Engineer: The target is an acyl carrier protein from Streptomyces: MNAAEVVNTLLVQRFGVAPADITHETPLRTLRLDSLALEELRVLIEERLDIDLDEVSLTPRNTVGQLVTAVDGNVPA

The starting design is an antibody Fv: VH: EVQLVQSGAEVKKPGESLKISCKGSGYTFTDYRIGWVRQMPGKGLEWMGIISPYFSLTRYSPSFQGQVTISADKSITTAYLQWSSLKASDTAMYYCARFAALMKELGQQLWGQGTLVTVSS VL: DIVMTQTPLSSPVTLGQPASISCRSSQSLEDEKGNILLSWLQQRPGQPPRLLIYEGSNRASGVPDRFSGSGAGTDFTLKISRVEAEDVGVYYCMQDLEGTYTFGGGTKVEIK

This is the structural model for those sequences.
Amino acid sequence: MNAAEVVNTLLVQRFGVAPADITHETPLRTLRLDSLALEELRVLIEERLDIDLDEVSLTPRNTVGQLVTAVDGNVPA
Amino acid sequence: EVQLVQSGAEVKKPGESLKISCKGSGYTFTDYRIGWVRQMPGKGLEWMGIISPYFSLTRYSPSFQGQVTISADKSITTAYLQWSSLKASDTAMYYCARFAALMKELGQQLWGQGTLVTVSS
Amino acid sequence: DIVMTQTPLSSPVTLGQPASISCRSSQSLEDEKGNILLSWLQQRPGQPPRLLIYEGSNRASGVPDRFSGSGAGTDFTLKISRVEAEDVGVYYCMQDLEGTYTFGGGTKVEIK
């Protein structure tokens, strides 16, 4: 399962985001992802992909696309 | 069926420790945040803090940071509020409340019945 | 921290008459999509709080249609169109911006 699929699945299933609201340009805060929710999402992504995102800098101002790119950059081959 | 049941009333002396509980049932405990709210006698509501039990992540109101500990045991679907050393000013009603995890089930909140804590010298 | 200021502190009302409660926040409670991150709670005497209105204007399940919420930005209003005896209690506004909560000081609604 690739980074985009994991992120989109978690946003829909865990955080109740409508799939139509998710685009590459969508800021995370417009999906009501505050700093606590981002921390929750990070843990879920790390568990699903068995990766470490501790050095990834993400804020609610970042877009879904930026999140996917950061996650994809940490997925081993 | 879906409910939060809090531990019973407490009468304590200053300097004693206390841990009160909030047991959730009838729903998936780890899907929701649990918050704690203080109401001093004759006063309004004060948010104390919140926990995401699945993640063991907490946030405290600045007024309560370092004053209390919020924790949860997801194996028994229970959240806790505890003091290491009670003060007379801790005399209050304490509520736990279940809040939606972000956008899920907006328009629903669930409140415990309250735990009265009386701290007197 | 977001400060929430409610007025009035007490609202004595004749049965069947309207009541209006104001809540003002120290910063906007609107997100970029226009969602309102403001709720109203009711606490009847001797009971825990219950949710009345969420996202500024949506009634929670089981809440009578005599309750309505309105407002935008930093100014919000809860209205009870015809006050009934069961409406006696204290009403709180609450914000949930950034995963933390702040309550207003409360408005007591009482008959007469």

How does it sit?

Analyst: Every structure and outcome here comes from a prediction model, with no experimental check. H: and L: mark the binder's heavy and light chains, and target residues have no prefix. Numbering runs sequentially along each chain, without an antibody scheme.

H:Arg33 forms salt bridges with Asp34 and Glu40, and H:Ser52 hydrogen bonds to Glu40. H:Phe55 and H:Leu57 cover the helix from Leu36 to Leu44, while H:Leu102 meets Phe15 and H:Met103 meets Arg32. The light chain pairs L:Glu32 with Arg29, L:Lys33 with Asp21 and L:Glu55 with Arg32.

Engineer: What happens with H: aspartate 31 to glutamine and H: arginine 33 to phenylalanine?

Analyst: The pair is predicted to be deleterious. H:Asp31 only grazes Arg14, but H:Arg33 holds two acidic residues and rests on Leu36. Phenylalanine cannot form those salt bridges, a plausible cause, though the design has no reliable pose and neither replacement is isolated.

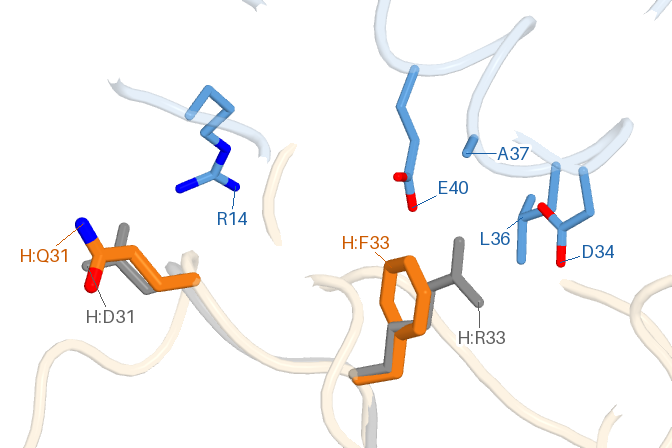
H: arginine 33 to phenylalanine and H: aspartate 31 to glutamine are overlaid on the earlier pose near Arg14, Asp34 and Glu40, with old side chains gray, new ones orange and target residues blue. In every panel, a dashed line is a polar contact in that particular model; only those that persist from model to model count as bonds in the text.

Engineer: And H: serine 52 to asparagine with L: glutamate 98 to tyrosine?

Analyst: This design is less likely to bind, by the model. H:Ser52 bonds to Glu40, and L:Glu98 brushes Asp34. The longer asparagine may not fit where a small hydroxyl does, but the new pose is too uncertain to tell.

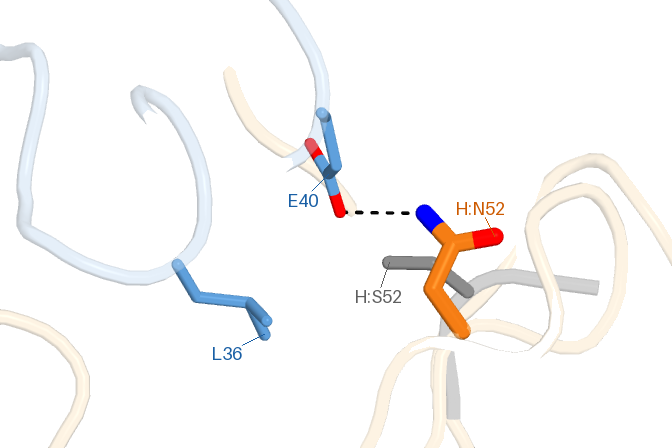
H: serine 52 to asparagine is shown with Leu36 and Glu40.

Engineer: What about H: leucine 102 to isoleucine and L: glutamate 32 to aspartate?

Analyst: They are predicted to be neutral together. Isoleucine lies against Phe15 as leucine does, and aspartate keeps the Arg29 salt bridge and the Thr30 contact. Similar chemistry appears to do similar work.

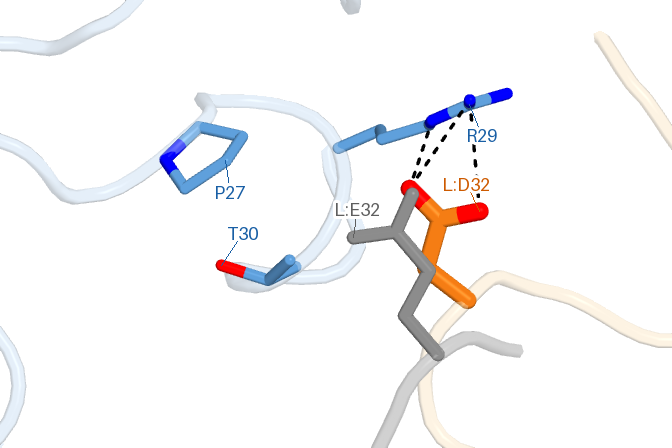
L: glutamate 32 to aspartate is shown with Pro27, Arg29 and Thr30.

Engineer: How does L: glutamate 55 to tyrosine fare?

Analyst: Predicted binding is about unchanged. The salt bridge to Arg32 gives way to a hydrogen bond and packing against the same arginine, which seem to compensate for the lost charge.

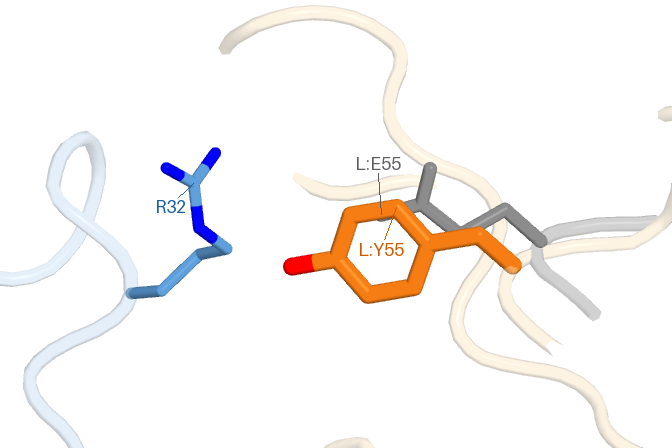
L: glutamate 55 to tyrosine appears beside Arg32.

Engineer: And H: isoleucine 50 to asparagine?

Analyst: That is predicted to be deleterious, so the start remains the running best. H:Ile50 hardly reaches Leu36, and the model cannot place the new design with confidence, so contacts explain little. A hydrophobic side chain here may support the surrounding loops.

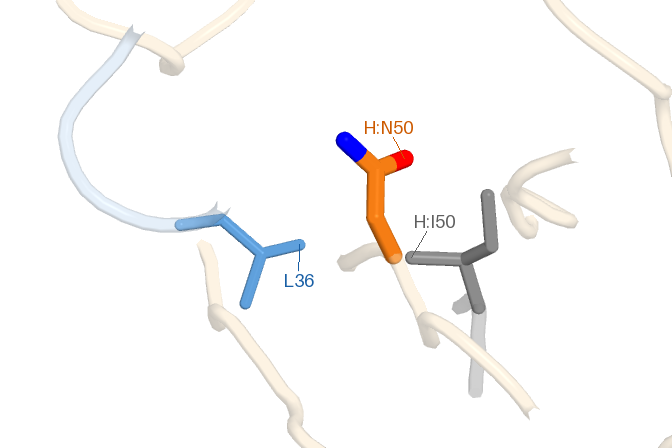
H: isoleucine 50 to asparagine appears beside Leu36.

Engineer: What does L: leucine 37 to tyrosine do?

Analyst: It is predicted to be beneficial and enters the running best. In the first light-chain loop, leucine only skims Arg32, whereas tyrosine lies against it and hydrogen bonds to the Arg29 backbone. A ring tipped with a hydroxyl can do both jobs, which probably helps seat the binder. Elsewhere, H:Leu106 gains contact with Arg32, L:Asn35 bonds to the Thr30 backbone, and L:Glu98 pairs with Arg61.

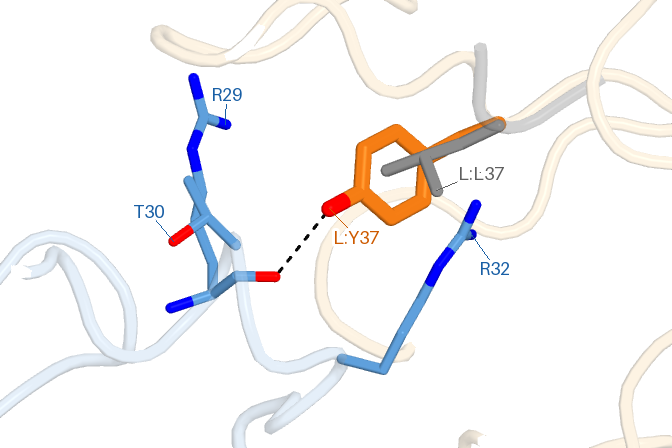
L: leucine 37 to tyrosine is shown with Arg29, Thr30 and Arg32.

Engineer: On that design, what about L: glutamate 32 to valine and L: glutamate 98 to threonine?

Analyst: Binding becomes less likely, by the model. Both glutamates form salt bridges with Arg29, and L:Glu98 also reaches Arg61. Their uncharged replacements make only glancing contacts. L:Tyr37 and L:Leu97 gain contacts with Arg29, but these apparently cannot make up for the charge pairs.

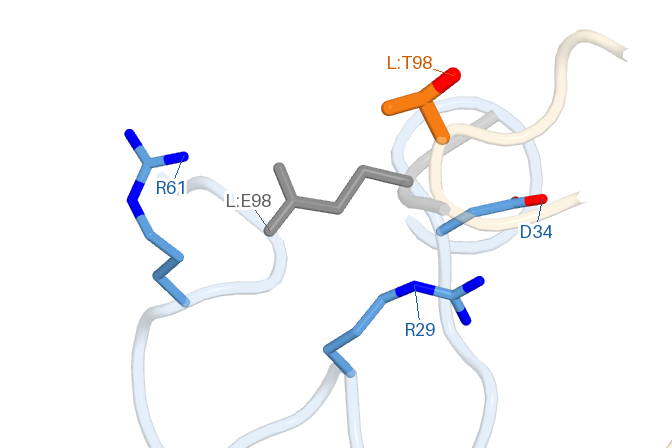
L: glutamate 98 to threonine is shown with Arg29, Asp34 and Arg61.

Engineer: And H: phenylalanine 55 to leucine with L: lysine 33 to phenylalanine?

Analyst: The prediction is neutral. Leucine still covers Glu40, Val43 and Leu44, and L:Phe33 adds Pro27 and Arg29 to the Thr30 contact. The heavy chain gains a hold on Arg14, but L:Asn35 and L:Tyr37 lose their bonds to the target backbone. Gains and losses may cancel.

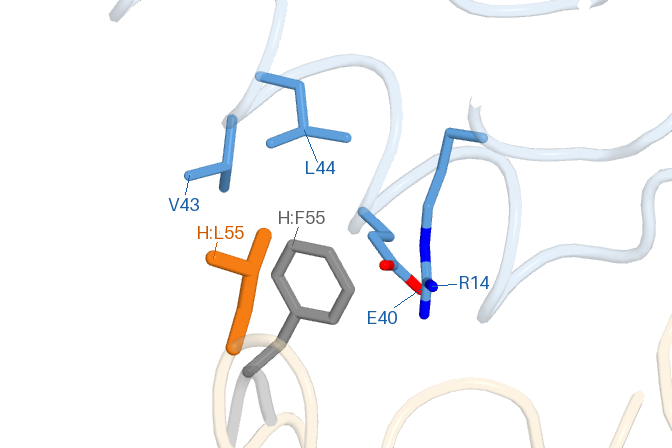
H: phenylalanine 55 to leucine appears with Arg14, Glu40, Val43 and Leu44.

Engineer: What of H: tyrosine 54 to tryptophan and L: isoleucine 36 to glutamate?

Analyst: The design is about as likely to bind as the running best, by the model. Both positions stay on the fringe of the interface, the first just brushing Arg14 and the second Arg32.

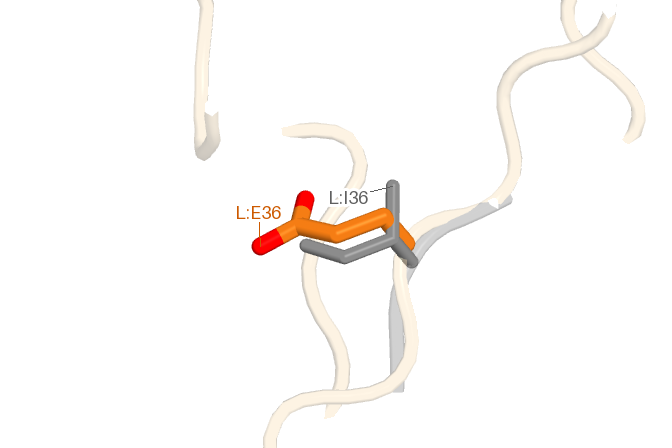
L: isoleucine 36 to glutamate is shown with no target residue near enough to draw.

Engineer: How about H: leucine 102 to glutamine with L: glutamate 32 to arginine?

Analyst: This pair is predicted to be strongly deleterious. Glutamine loses the close contact with Phe15. Arginine loses the Arg29 salt bridge and brings positive charge toward a basic patch, so repulsion may contribute, although the two effects cannot be separated.

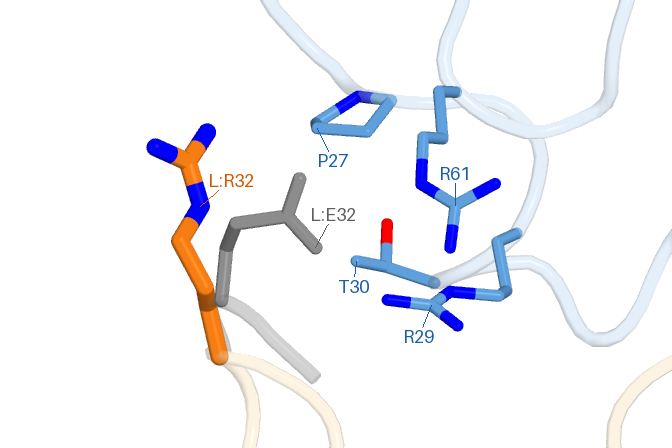
L: glutamate 32 to arginine appears with Pro27, Arg29, Thr30 and Arg61.

Engineer: And H: phenylalanine 55 to glycine with L: lysine 33 to glutamine?

Analyst: The model makes this design less likely to bind. Glutamine keeps the Thr30 contact, but glycine has no side chain to cover Glu40, Val43 and Leu44. The pose shifts, with contacts gained at Arg14 and lost at Thr30 and Arg32. Missing bulk against the helix is a reasonable suspect.

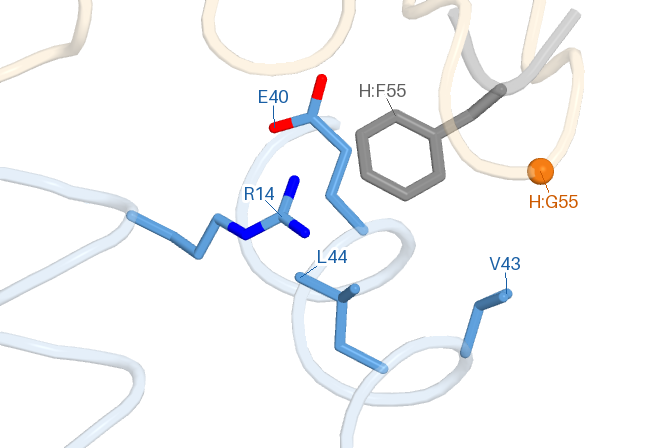
H: phenylalanine 55 to glycine is shown with Glu40, Val43 and Leu44.

Engineer: What if H: phenylalanine 55 to leucine comes with L: isoleucine 36 to glutamate?

Analyst: The combination is predicted to be beneficial, and both join L:Tyr37 in the running best. Leucine preserves the helix contacts, while L:Glu36 gives up isoleucine's faint touch on Arg32 and finds no steady partner. H:Thr30, H:Asp31 and H:Tyr54 all engage Arg14, though L:Asn35 loses its bond to Thr30.

Each replacement also appears in a neutral pair, so neither earns the credit alone. The earlier H:Leu55 design gains the same Arg14 contacts but loses the L:Tyr37 hydrogen bond, and keeping it here may matter.

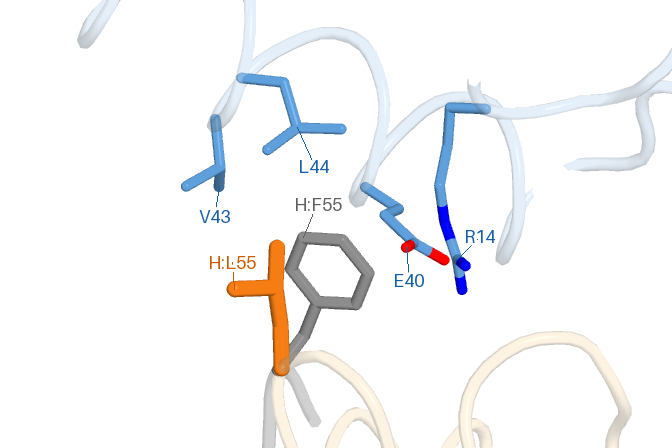
H: phenylalanine 55 to leucine is shown with Arg14, Glu40, Val43 and Leu44.

Engineer: From there, what about H: leucine 57 to asparagine and H: threonine 58 to phenylalanine?

Analyst: They are predicted to be neutral. Asparagine stays against Leu36 and trades packing on Glu39 and Glu40 for hydrogen bonds to Glu39 and the Leu36 backbone. Its neighbor scarcely reaches Leu36 in either form. The H:Ser52 bond to Glu40 disappears, perhaps offsetting the new ones.

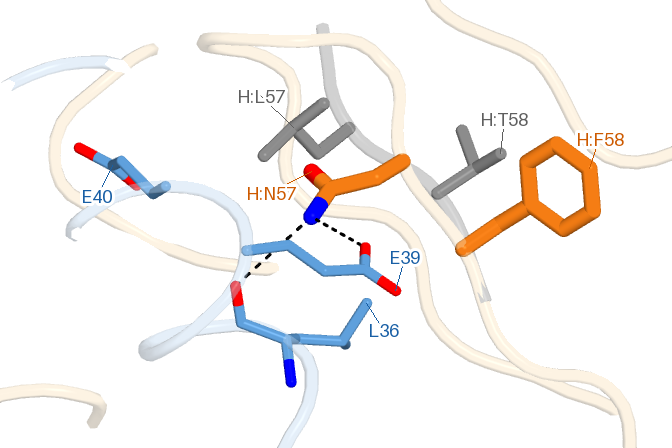
H: leucine 57 to asparagine and H: threonine 58 to phenylalanine appear with Leu36, Glu39 and Glu40.

Engineer: And H: threonine 30 to glutamate with L: tyrosine 37 to isoleucine?

Analyst: That design is far less likely to bind, by the model. H:Glu30 keeps the bond to Arg14, which uses the binder's backbone. L:Ile37 loses the bond to Arg29 and most contact with Arg32. Since tyrosine alone outperforms leucine here, its removal is the likelier cause.

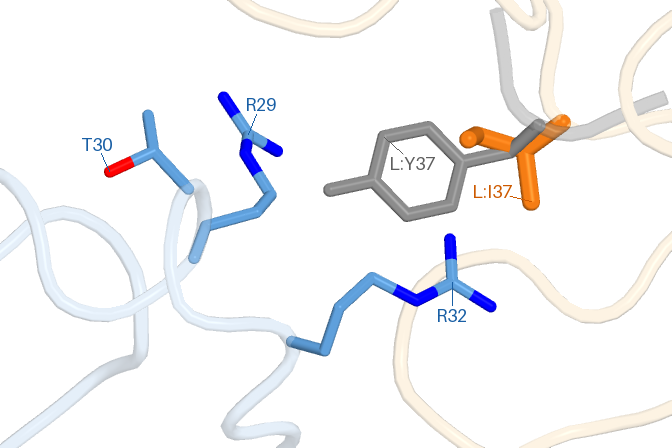
L: tyrosine 37 to isoleucine is shown with Arg29, Thr30 and Arg32.

Engineer: What does H: alanine 101 to asparagine do?

Analyst: Its predicted effect is neutral. Alanine grazes Arg32, whereas asparagine hydrogen bonds to Glu40. The bond may only repay the cost of taking polar groups out of water.

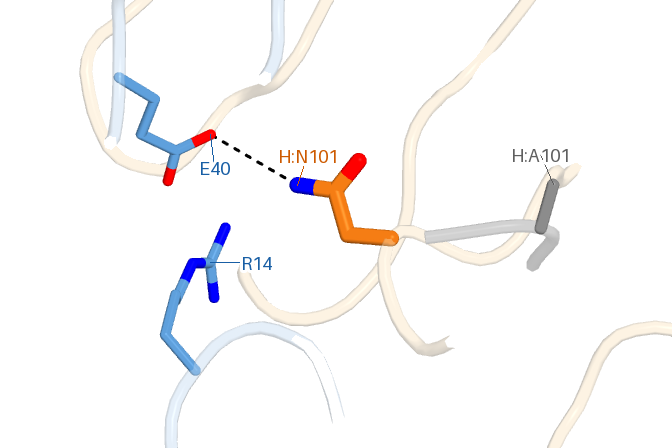
H: alanine 101 to asparagine appears with Arg14 and Glu40.

Engineer: And L: lysine 33 to aspartate?

Analyst: It is predicted to be deleterious. Aspartate keeps the Thr30 contact and adds a hydrogen bond, but L:Asp31 leaves Thr30 and L:Glu98 loses its salt bridge with Arg29. An acid may also sit poorly near Asp21, the lysine's partner in the starting design.

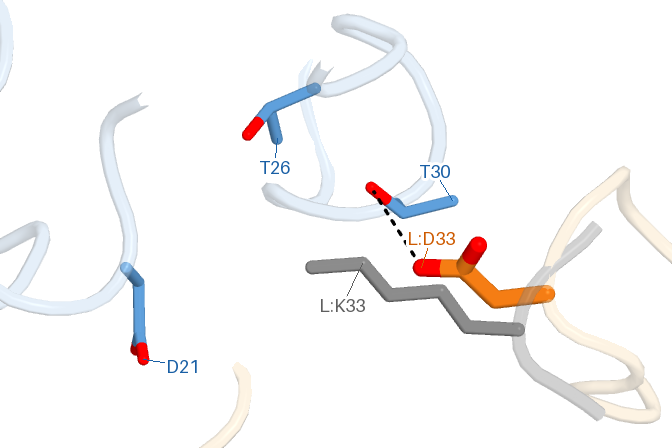
L: lysine 33 to aspartate is shown with Asp21, Thr26 and Thr30.

Engineer: What about H: aspartate 31 to tyrosine with H: leucine 102 to glycine?

Analyst: This design is more likely to bind, by the model, and becomes the running best. Tyrosine lies against Arg14 in place of a salt bridge. H:Leu102 by now only skims Phe15 and Arg32, and glycine lightly touches those plus Leu31 and Leu33. H:Lys104 gains a bond to the Gln13 backbone and H:Arg59 pairs with Asp34, although some helix packing is lost. Glycine may let the third heavy-chain loop settle closer, but neither replacement is tested alone.

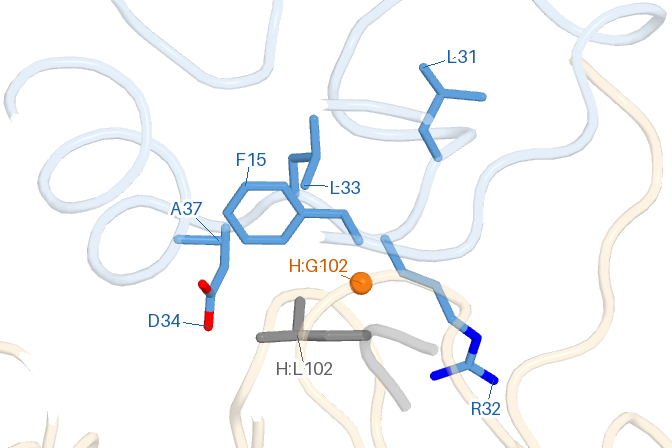
H: leucine 102 to glycine appears with Phe15, Leu31, Arg32 and Leu33.

Engineer: And H: threonine 30 to isoleucine with H: alanine 101 to leucine?

Analyst: The pair is predicted to be neutral and is not kept. Leucine fits against Phe15 and Ala37, where alanine hardly reaches Phe15. However, H:Ile30 lacks the backbone bond to Arg14 and H:Ser52 lets go of Glu40, so the trade appears even.

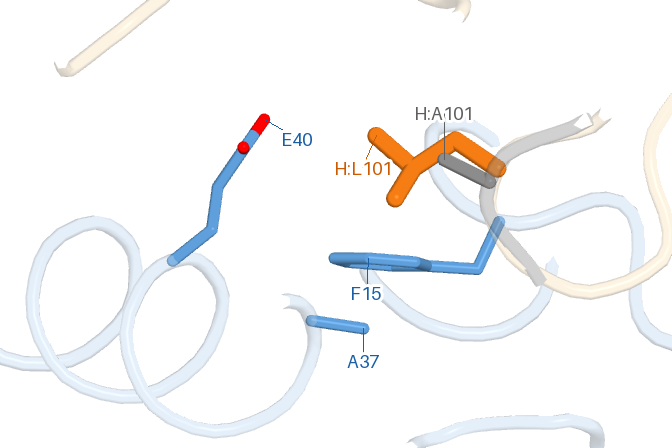
H: alanine 101 to leucine is shown with Phe15, Ala37 and Glu40.

Engineer: Which design is best overall?

Analyst: It carries H:Tyr31, H:Leu55, H:Gly102, L:Glu36 and L:Tyr37. By the model, it is far more likely to bind than the start, and its interface is confidently placed. Its sequence is: VH: EVQLVQSGAEVKKPGESLKISCKGSGYTFTYYRIGWVRQMPGKGLEWMGIISPYLSLTRYSPSFQGQVTISADKSITTAYLQWSSLKASDTAMYYCARFAAGMKELGQQLWGQGTLVTVSS VL: DIVMTQTPLSSPVTLGQPASISCRSSQSLEDEKGNEYLSWLQQRPGQPPRLLIYEGSNRASGVPDRFSGSGAGTDFTLKISRVEAEDVGVYYCMQDLEGTYTFGGGTKVEIK

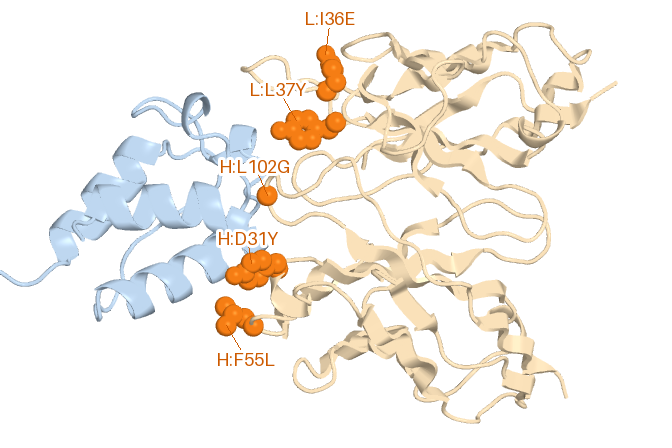
The final complex has the target in pale blue, the binder in pale orange and side chains that differ from the start as orange spheres.

Engineer: What does this target want from a binder?

Analyst: The predictions favor acids around its arginines: L:Glu32 and L:Glu98 at Arg29, the latter also at Arg61, and L:Glu55 and L:Asp96 at Arg32, though L:Tyr55 serves about as well. The clearest single gain is L:Tyr37, with its ring on Arg32 and its hydrogen bond to the Arg29 backbone.

From Asp34 to Leu44, they favor positive H:Arg33 and H:Arg59 by Asp34, a small hydroxyl at H:Ser52, and hydrophobic side chains at H:Ile50 and H:Leu55. Near Arg14 and Phe15, they favor aromatic H:Tyr31 together with small H:Gly102, with H:Met103 and H:Lys104 bonding to the target backbone.

They disfavor an acid at L:33, asparagine at H:50, aliphatic residues at L:37, and designs that remove H:Arg33, the acids facing Arg29 or the side chain at H:55. An extra hydrogen bond alone does not ensure better predicted binding.